# Side-chain swaps in a nanobody designed against a putative pre-16S rRNA nuclease

The target was a putative pre-16S rRNA nuclease from the Parcubacteria group.

Target sequence: MKYLGIDYGEKKVGLAIGDLETRIASPYKILINNKGLLEKIKDICVKEEISKIVVGLPLTLKSSTSKQTRSVLNFIEKLKKATYLEIIEQDERLSSVYAKSLLKEMKVKHMDDDVAAMIILQSYLDEM

Starting nanobody, numbered sequentially rather than by an antibody scheme: EVQLVESGGGLVQAGGSLRLSCVASGIIDKDSNMAWYRQPPGNERDWVATIFKGRTAYADSVKGRFTVSRDNAKNTLYLQMNSLEPEDTATYYCWDASDNIWGQGTLVTVSS

Nothing was measured in a laboratory, and every structure and effect described here was a computational prediction.

## Phenylalanine 52 to arginine, serine 98 to glycine

In the starting binder, Phe52 in CDR2 lay against target Met106, and Ser98 in CDR3 touched target Lys107 and shared a backbone hydrogen bond with Lys109. For predicted binding, the two swaps were beneficial, and this mutant became the parent sequence. In a shifted pose, Arg52 lay along target Ile24 and Tyr98 and formed a salt bridge with Asp126, while Gly98 made only glancing contact. Arginine's long stem and charged tip may have suited this mixed surface, although the glycine could also have helped.

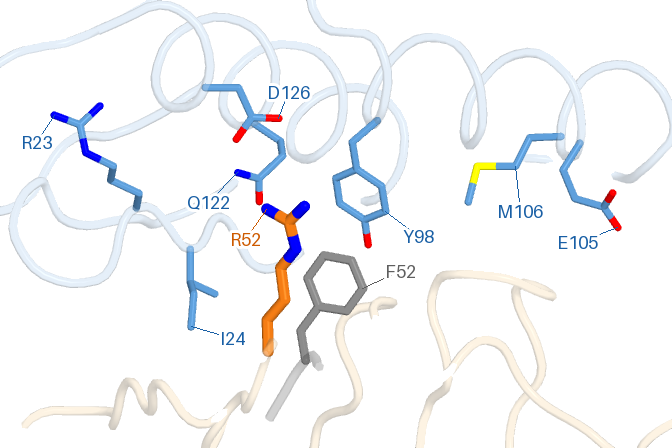
Phenylalanine 52 to arginine near target Ile24, Tyr98 and Asp126, with the old side chain gray, the new one orange and target residues blue. Here and below, any dashes link polar atoms that lie close in one sampled model; a bond that most other predictions lack is treated as absent in the text.

## Threonine 50 to leucine, arginine 52 to aspartate, alanine 57 to tyrosine, aspartate 99 to tryptophan

In CDR2, Thr50 hydrogen-bonded to target Ser26, Arg52 paired with target Asp126, and Ala57 grazed target Thr22 and Ile24. Asp99 in CDR3 bonded through its backbone to target Lys109. Applied to the parent sequence, these swaps were predicted to disfavor binding strongly. No reliable pose emerged, so the cause remained uncertain, though Asp52 might have been repelled by target Asp126.

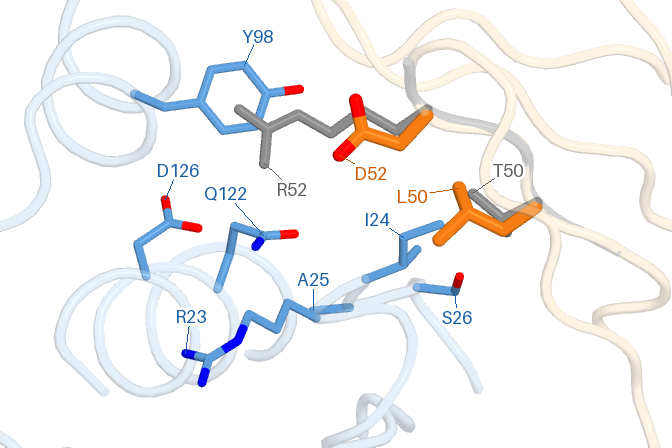
Arginine 52 to aspartate and threonine 50 to leucine, laid onto the parent's pose near target Ile24, Ser26 and Asp126.

## Arginine 52 to glutamine, aspartate 99 to tryptophan

Binder Arg52 bridged to target Asp126, while binder Asp99 sat near the like charge of target Glu105. In this mutant, predicted recognition of the target was poorer than in the parent sequence. Gln52 still touched target Ile24 and hydrogen-bonded to Tyr98, and Trp99 rested on target Lys107. A neutral amide probably could not make up for the salt bridge.

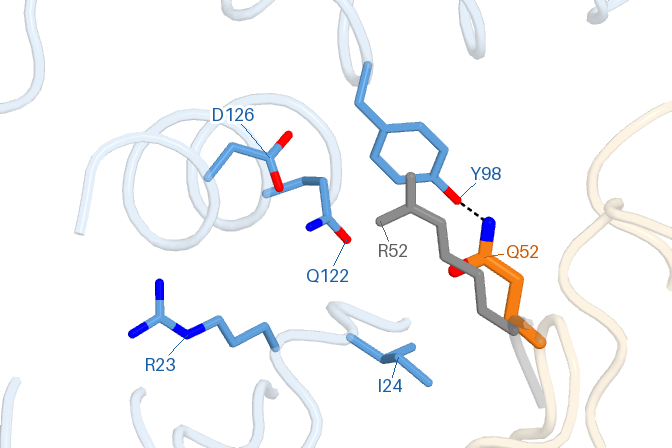
Arginine 52 to glutamine beside target Ile24, Tyr98 and Asp126.

## Aspartate 31 to glutamate, threonine 50 to isoleucine

Asp31 in CDR1 brushed target Tyr98, and binder Thr50 touched target Ile24 and hydrogen-bonded to Ser26. Introducing both swaps lowered the predicted affinity. Glu31 found no lasting partner, and Ile50 touched Ile24 and Ser26 without the hydrogen bond. The pose moved, separating framework Tyr37 from target Pro27, perhaps because the threonine hydroxyl had helped align the binder on this strand.

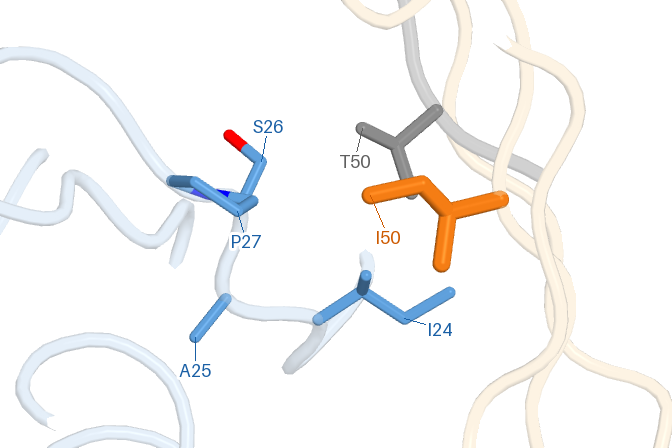
Threonine 50 to isoleucine beside target Ile24, Ser26 and Pro27.

## Arginine 52 to tyrosine, glycine 98 to isoleucine

Binder Arg52 engaged target Ile24, Tyr98 and Asp126, while binder Gly98 skimmed target Leu102 and Glu105. Set against the parent sequence, the mutant was far inferior in predicted binding. Tyr52 retained only Ile24, and Ile98 pressed on Glu105. The lost salt bridge and a branched side chain in place of flexible glycine were both plausible costs.

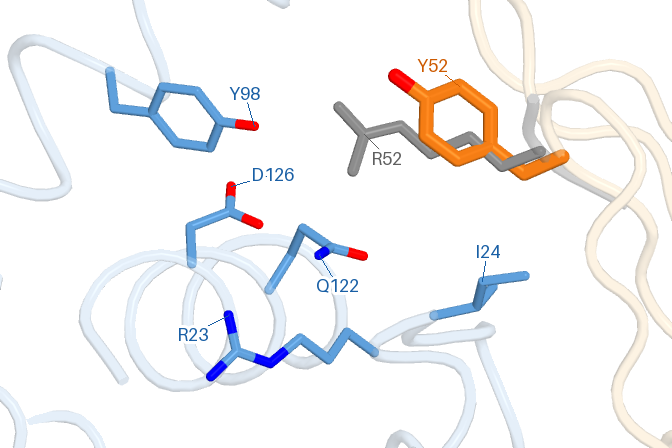
Arginine 52 to tyrosine with target Ile24, Tyr98 and Asp126.

## Arginine 52 to isoleucine, tyrosine 58 to glutamine, alanine 97 to valine, aspartate 99 to glutamine

Binder Arg52 and Asp99 bonded to target Asp126 and Lys109, respectively. Tyr58 in CDR2 had no stable contact, and Ala97 in CDR3 just reached target Tyr98, Leu102, Met106 and Met118. As far as modelled binding went, the swaps were detrimental. The pose shifted, Ile52 held only target Ile24, Val97 made slight contact, and neither glutamine engaged. The loss of polar anchors probably contributed.

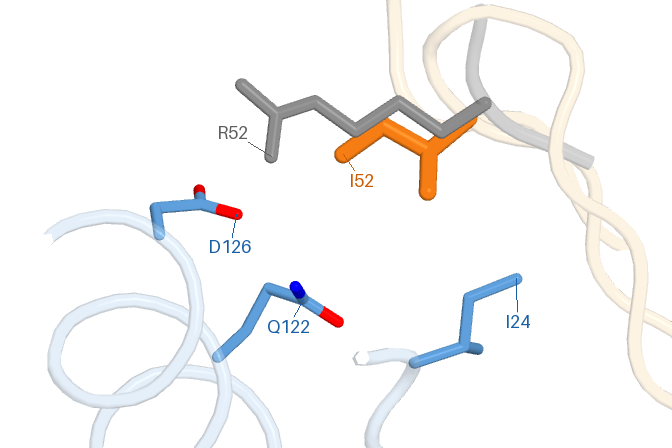
Arginine 52 to isoleucine near target Ile24, Gln122 and Asp126, with the old binder laid onto the new pose.

## Asparagine 33 to phenylalanine, glycine 54 to aspartate, alanine 97 to phenylalanine

Asn33 in CDR1 hydrogen-bonded to target Tyr98 and the Ala25 backbone. Gly54 in CDR2 had no steady partner, and binder Ala97 only grazed the surface around target Met118. Applied together, the swaps strongly favored predicted binding, and the mutant became the parent sequence.

Phe33 settled against target Ile24, Leu102, Met118 and Gln122, and Phe97 against target Glu105, Met106, Val115, Met118 and Ile119. Asp54 remained unengaged. The two rings probably covered a largely hydrophobic patch that the smaller residues had left unfilled, though their separate contributions were not resolved.

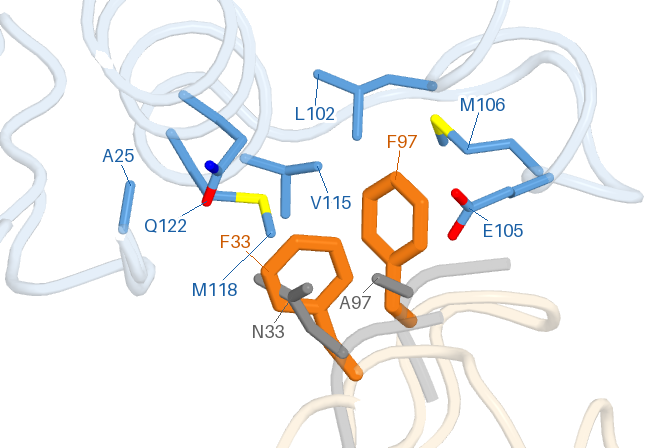
Asparagine 33 and alanine 97, each to phenylalanine, among target Leu102, Met106, Val115 and Met118.

## Phenylalanine 33 to asparagine, arginine 55 to leucine

Binder Phe33 occupied the hydrophobic patch, and Arg55 in CDR2 touched target Ile24 and bonded to the Thr22 backbone. Predicted recognition by this mutant was much poorer than by the parent sequence. Asn33 bonded to the backbone of target Met106, and Leu55 kept only Ile24. Binder Phe97 was still present, suggesting that it could not offset the loss of both the other ring and the arginine's hydrogen bond.

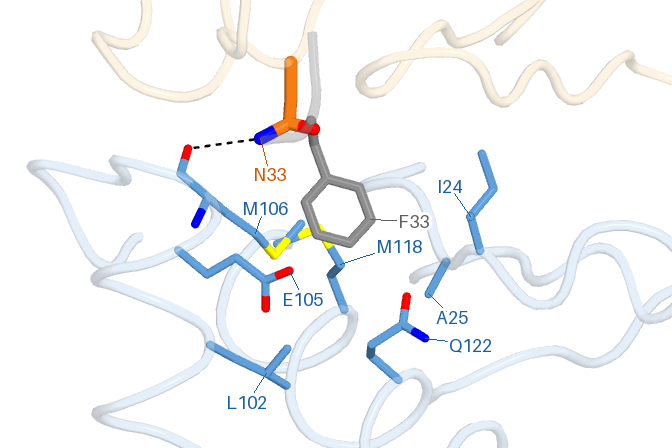
Phenylalanine 33 to asparagine near target Leu102, Met106 and Met118.

## Isoleucine 28 to threonine, arginine 55 to leucine, phenylalanine 97 to asparagine, aspartate 99 to glycine

In the binder, Ile28 of CDR1 had no stable contact, Arg55 bonded to target Thr22, Phe97 filled the patch, and Asp99 now paired with target Lys107. Introducing these swaps sharply lowered the expected affinity. In an altered pose, Asn97 bonded to the backbone of target Lys109 and His110, Gly99 grazed target His110, Leu55 touched target Ile24, and Thr28 stayed free. The new hydrogen bonds apparently did not compensate for lost hydrophobic burial.

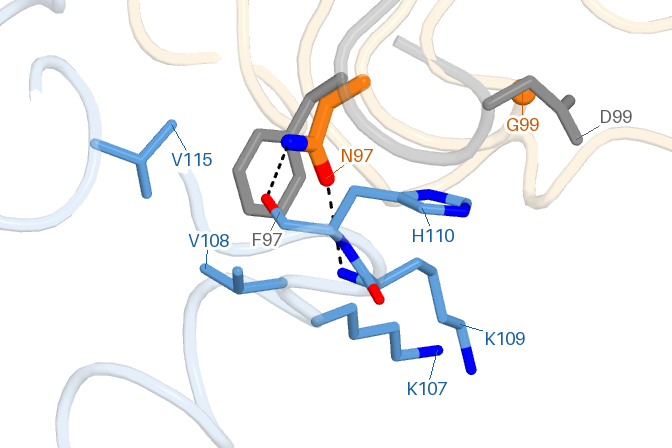
Phenylalanine 97 to asparagine and aspartate 99 to glycine near target Lys107, Lys109 and His110, with the old binder laid onto the new pose.

## Threonine 56 to histidine, phenylalanine 97 to methionine, aspartate 99 to phenylalanine

Thr56 in CDR2 brushed target Thr22 and Ile24, while binder Phe97 and Asp99 held the patch and target Lys107. Compared with the parent sequence, the mutant was inferior in computed binding. His56 remained peripheral, and Phe99 leaned on target Lys109. Met97 reached target Pro27, Met106, Val108 and Met118 but missed Val115 and Ile119, so a flexible hydrophobic chain seemed only a partial substitute for the ring.

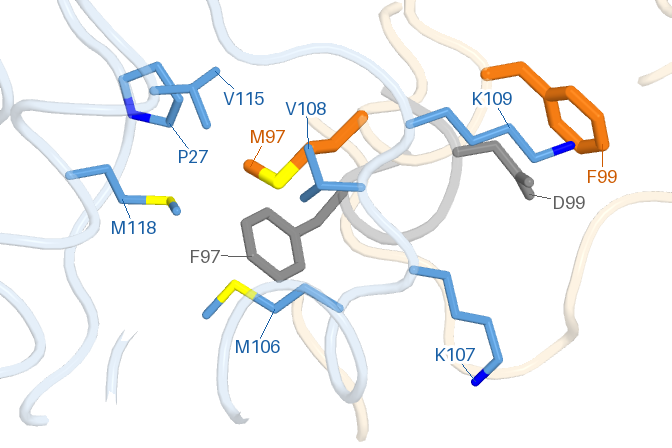
Phenylalanine 97 to methionine and aspartate 99 to phenylalanine with target Met106, Lys109 and Met118.

## Isoleucine 27 to tyrosine, phenylalanine 33 to tyrosine, phenylalanine 97 to proline, aspartate 99 to glutamine

Binder Asp99 and the backbone of Ile27 in CDR1 both engaged target Lys107, and the two phenylalanines shared target Met118. For predicted binding, these swaps were highly detrimental. Tyr33 touched target Met106 and Met118 and bonded to Gln122, but Pro97 met only Met106, and Tyr27 and Gln99 had no lasting contacts. Proline probably covered too little and may have distorted CDR3, where Gly98 lost its backbone bond to target Lys107.

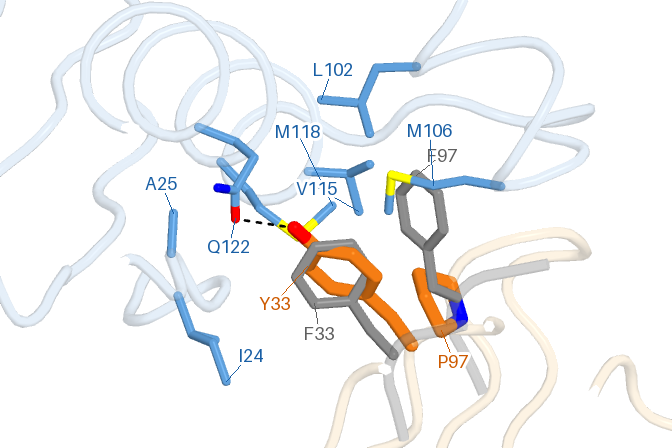
Phenylalanine 33 to tyrosine and phenylalanine 97 to proline near target Met106, Met118 and Gln122.

## Lysine 30 to glutamate, methionine 34 to arginine, threonine 56 to isoleucine, aspartate 99 to tryptophan

Lys30 and Met34 in CDR1 had no steady target partners, binder Thr56 grazed target Thr22 and Ile24, and binder Asp99 paired with target Lys107. Applied to the parent sequence, the swaps favored predicted binding, and all were carried forward. Trp99 lay against Lys107 in place of the salt bridge, the other swapped positions gained no contacts, and binder Ala57 settled onto target Thr22. An indole can cover a lysine's aliphatic stem, but Trp99 had also appeared in two poorer mutants, and the contacts did not clearly explain the gain.

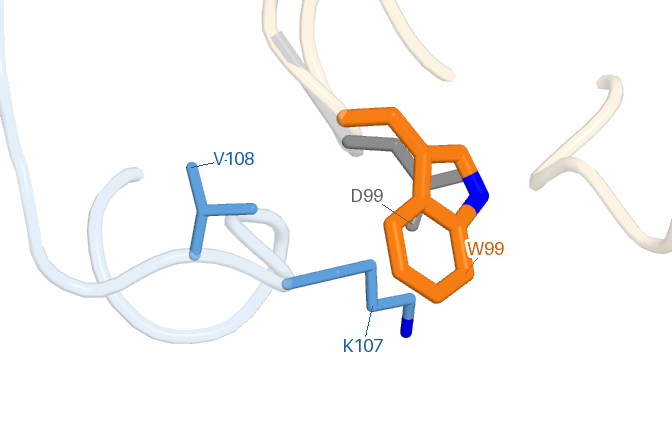
Aspartate 99 to tryptophan beside target Lys107 and Val108.

## Aspartate 29 to glutamate, phenylalanine 97 to serine

Asp29 in CDR1 lay near the like-charged target Glu105, and binder Phe97 covered target Met106, Val115, Met118 and Ile119. In this mutant, modelled recognition fell far below that of the parent sequence. Glu29 touched target Lys104, while Ser97 scarcely reached target Leu102 and Leu103. Serine was probably too small and polar for the patch.

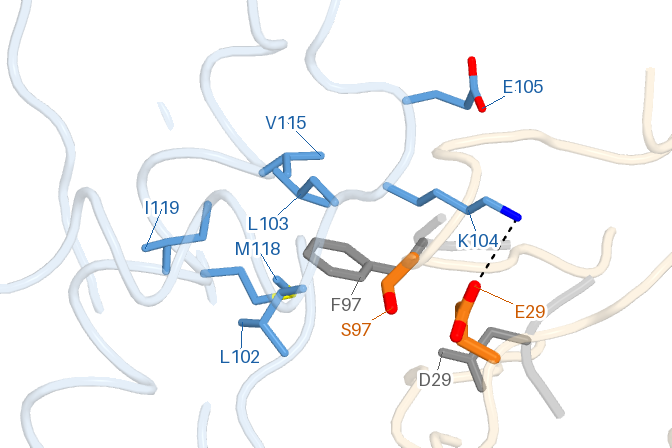
Phenylalanine 97 to serine and aspartate 29 to glutamate with target Lys104, Glu105, Val115 and Met118.

## Phenylalanine 33 to aspartate, isoleucine 56 to leucine

Binder Phe33 sat among target Ile24, Leu102, Met118 and Gln122, while binder Ile56 skimmed target Thr22 and Ile24. Introducing the pair greatly reduced predicted affinity. Leu56 behaved like the isoleucine, but Asp33 only brushed target Met106. A charge at the hydrophobic patch was the likelier cause, and new salt bridges from binder Asp29 and Asp31 to target Lys107 did not offset it.

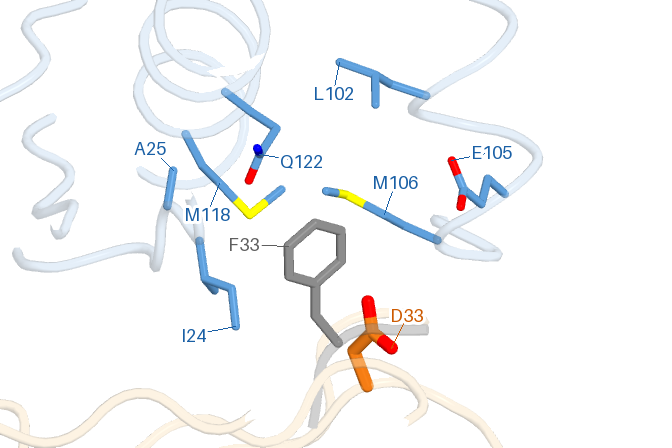
Phenylalanine 33 to aspartate near target Ile24, Leu102, Met106 and Met118.

## Phenylalanine 33 to glutamine, arginine 52 to leucine

Binder Phe33 lay in the patch, and binder Arg52 touched target Ile24 and by now paired with Glu105. Set against the parent sequence, this mutant had far inferior predicted binding. Gln33 made only a hydrogen bond to the backbone of target Ala25, and Leu52 kept Ile24 without the salt bridge. Both losses probably mattered.

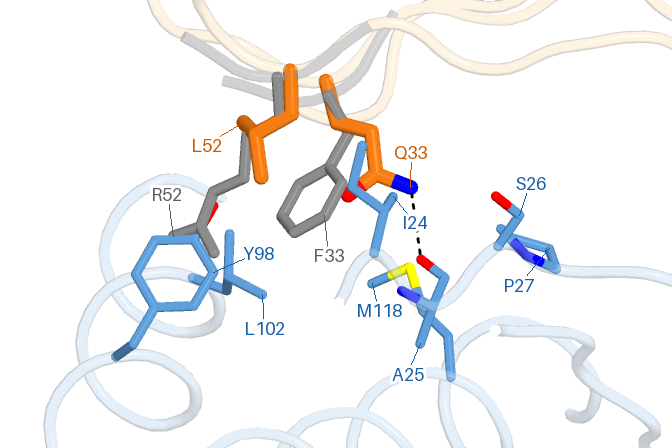
Phenylalanine 33 to glutamine and arginine 52 to leucine beside target Ile24, Ala25 and Leu102.

## Arginine 55 to methionine, tryptophan 95 to isoleucine

Binder Arg55 bonded to the backbone of target Thr22, and Trp95 in CDR3 spanned target Pro27 and Met118. As far as computed binding went, the swaps were very detrimental. Met55 rested on target Thr22 and Ile24, Ile95 made no stable contact, and the pose moved. Isoleucine seemed too short to bridge the target's strand and helix as the indole had.

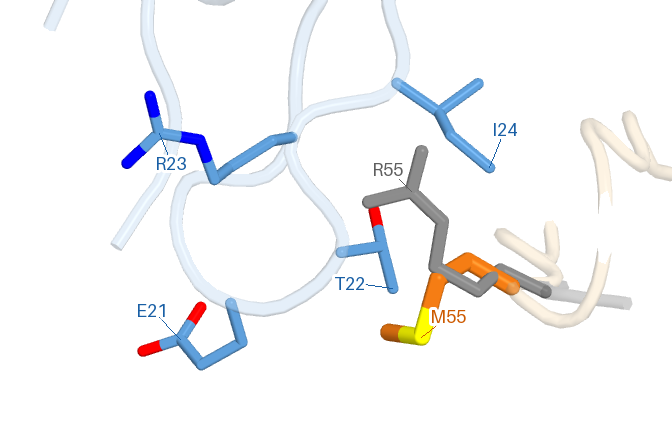
Arginine 55 to methionine beside target Thr22 and Ile24.

## Aspartate 29 to lysine, tryptophan 95 to alanine

Binder Asp29 faced target Glu105, and binder Trp95 lay on target Pro27 and Met118. Applied to the parent sequence, the swaps were predicted to disfavor binding strongly. Lys29 formed a salt bridge with Glu105, but Ala95 lost contact, and framework Trp47 left target Lys2 as the pose shifted. The better charge pairing was probably outweighed by removal of the tryptophan, consistent with the preceding mutant.

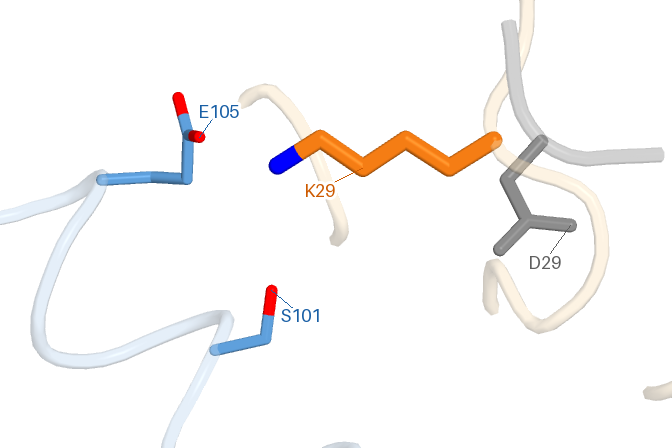
Aspartate 29 to lysine near target Ser101 and Glu105, with the old binder laid onto the new pose.

## Alanine 57 to glycine, tyrosine 58 to valine, asparagine 100 to histidine

Binder Ala57 touched target Asp19, Thr22 and Ile24, the backbone of binder Tyr58 bonded to target Lys2, and Asn100 in CDR3 bonded to target Asp112. The mutant's predicted recognition was poorer than that of the parent sequence. His100 kept that bond and added contact with target His110 and Val115, whereas Gly57 and Val58 barely reached the target. Loosening of CDR2 probably outweighed the added packing.

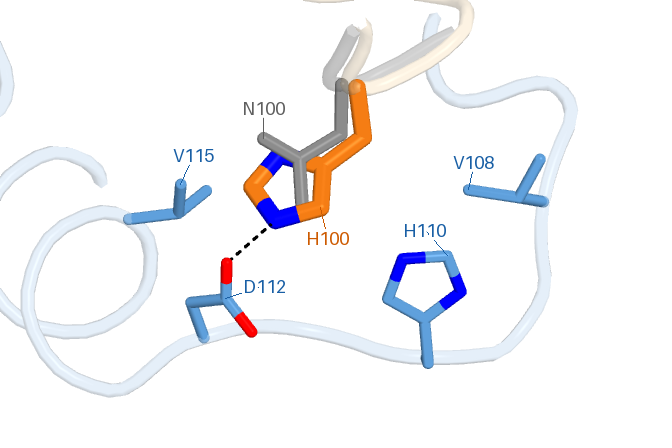
Asparagine 100 to histidine with target His110, Asp112 and Val115.

## Phenylalanine 33 to tyrosine, threonine 50 to leucine, tyrosine 58 to glutamate

Binder Phe33 filled the patch, while binder Thr50 and Tyr58 hydrogen-bonded to target Ser26 and Lys2, respectively. Introducing these swaps lowered predicted affinity by a wide margin. In a shifted pose, Tyr33 bonded to target Ala25 and Gln122 but left Leu102, Leu50 touched Ser26 without a hydrogen bond, and Glu58 disengaged. The blame could not be divided, although every mutant carrying Tyr33 or lacking Thr50 had fared worse than its parent.

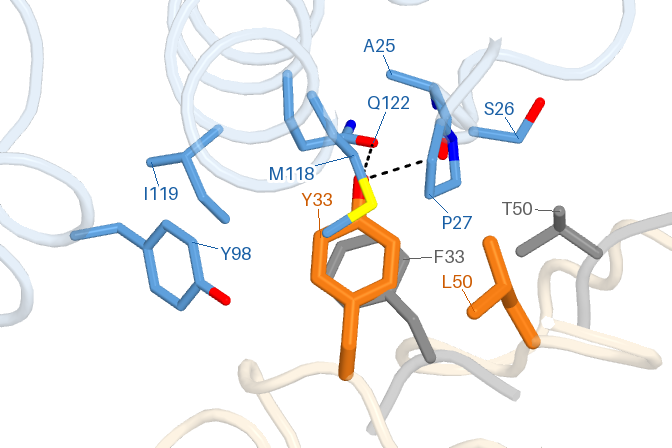
Phenylalanine 33 to tyrosine and threonine 50 to leucine near target Ala25, Ser26, Met118 and Gln122.

## The resulting design and the target's preferences

The best design was the mutant that introduced Glu30, Arg34, Ile56 and Trp99, having inherited Arg52 and Gly98 and then Phe33, Asp54 and Phe97. Its predicted binding was far better than that of the starting nanobody, and its interface was modelled with confidence.

Final sequence: EVQLVESGGGLVQAGGSLRLSCVASGIIDEDSFRAWYRQPPGNERDWVATIRKDRIAYADSVKGRFTVSRDNAKNTLYLQMNSLEPEDTATYYCWDFGWNIWGQGTLVTVSS

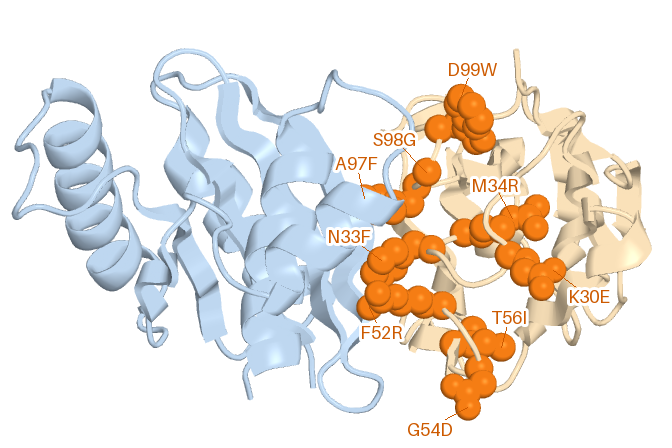
The whole final complex, with the target pale blue, the binder pale orange and side chains that differ from the start as orange spheres.

The predictions favored large aromatic side chains over the target's hydrophobic surface around Met118: phenylalanine at binder positions 33 and 97, and tryptophan at 95. Along the target segment from Thr22 to Ser26, they favored a CDR2 combining packing with polar bonds. This meant a hydroxyl at position 50 for target Ser26, arginine at 52 to cover target Ile24 and reach an acidic residue, and arginine at 55 for the target's Thr22 backbone. Framework Tyr37 and Trp47 added packing, and framework Glu44, Asp46 and Asp60 paired with target lysines, but none of these was varied.

The predictions disfavored polar or smaller residues at binder positions 33 and 97, smaller ones at 95, aliphatic replacements at 50, and loss of the positive charge at 52. Because the swaps always came in groups, these preferences were inferred from recurring patterns. The clearest was that new hydrogen bonds or salt bridges never restored predicted binding once a ring had been removed from the hydrophobic patch.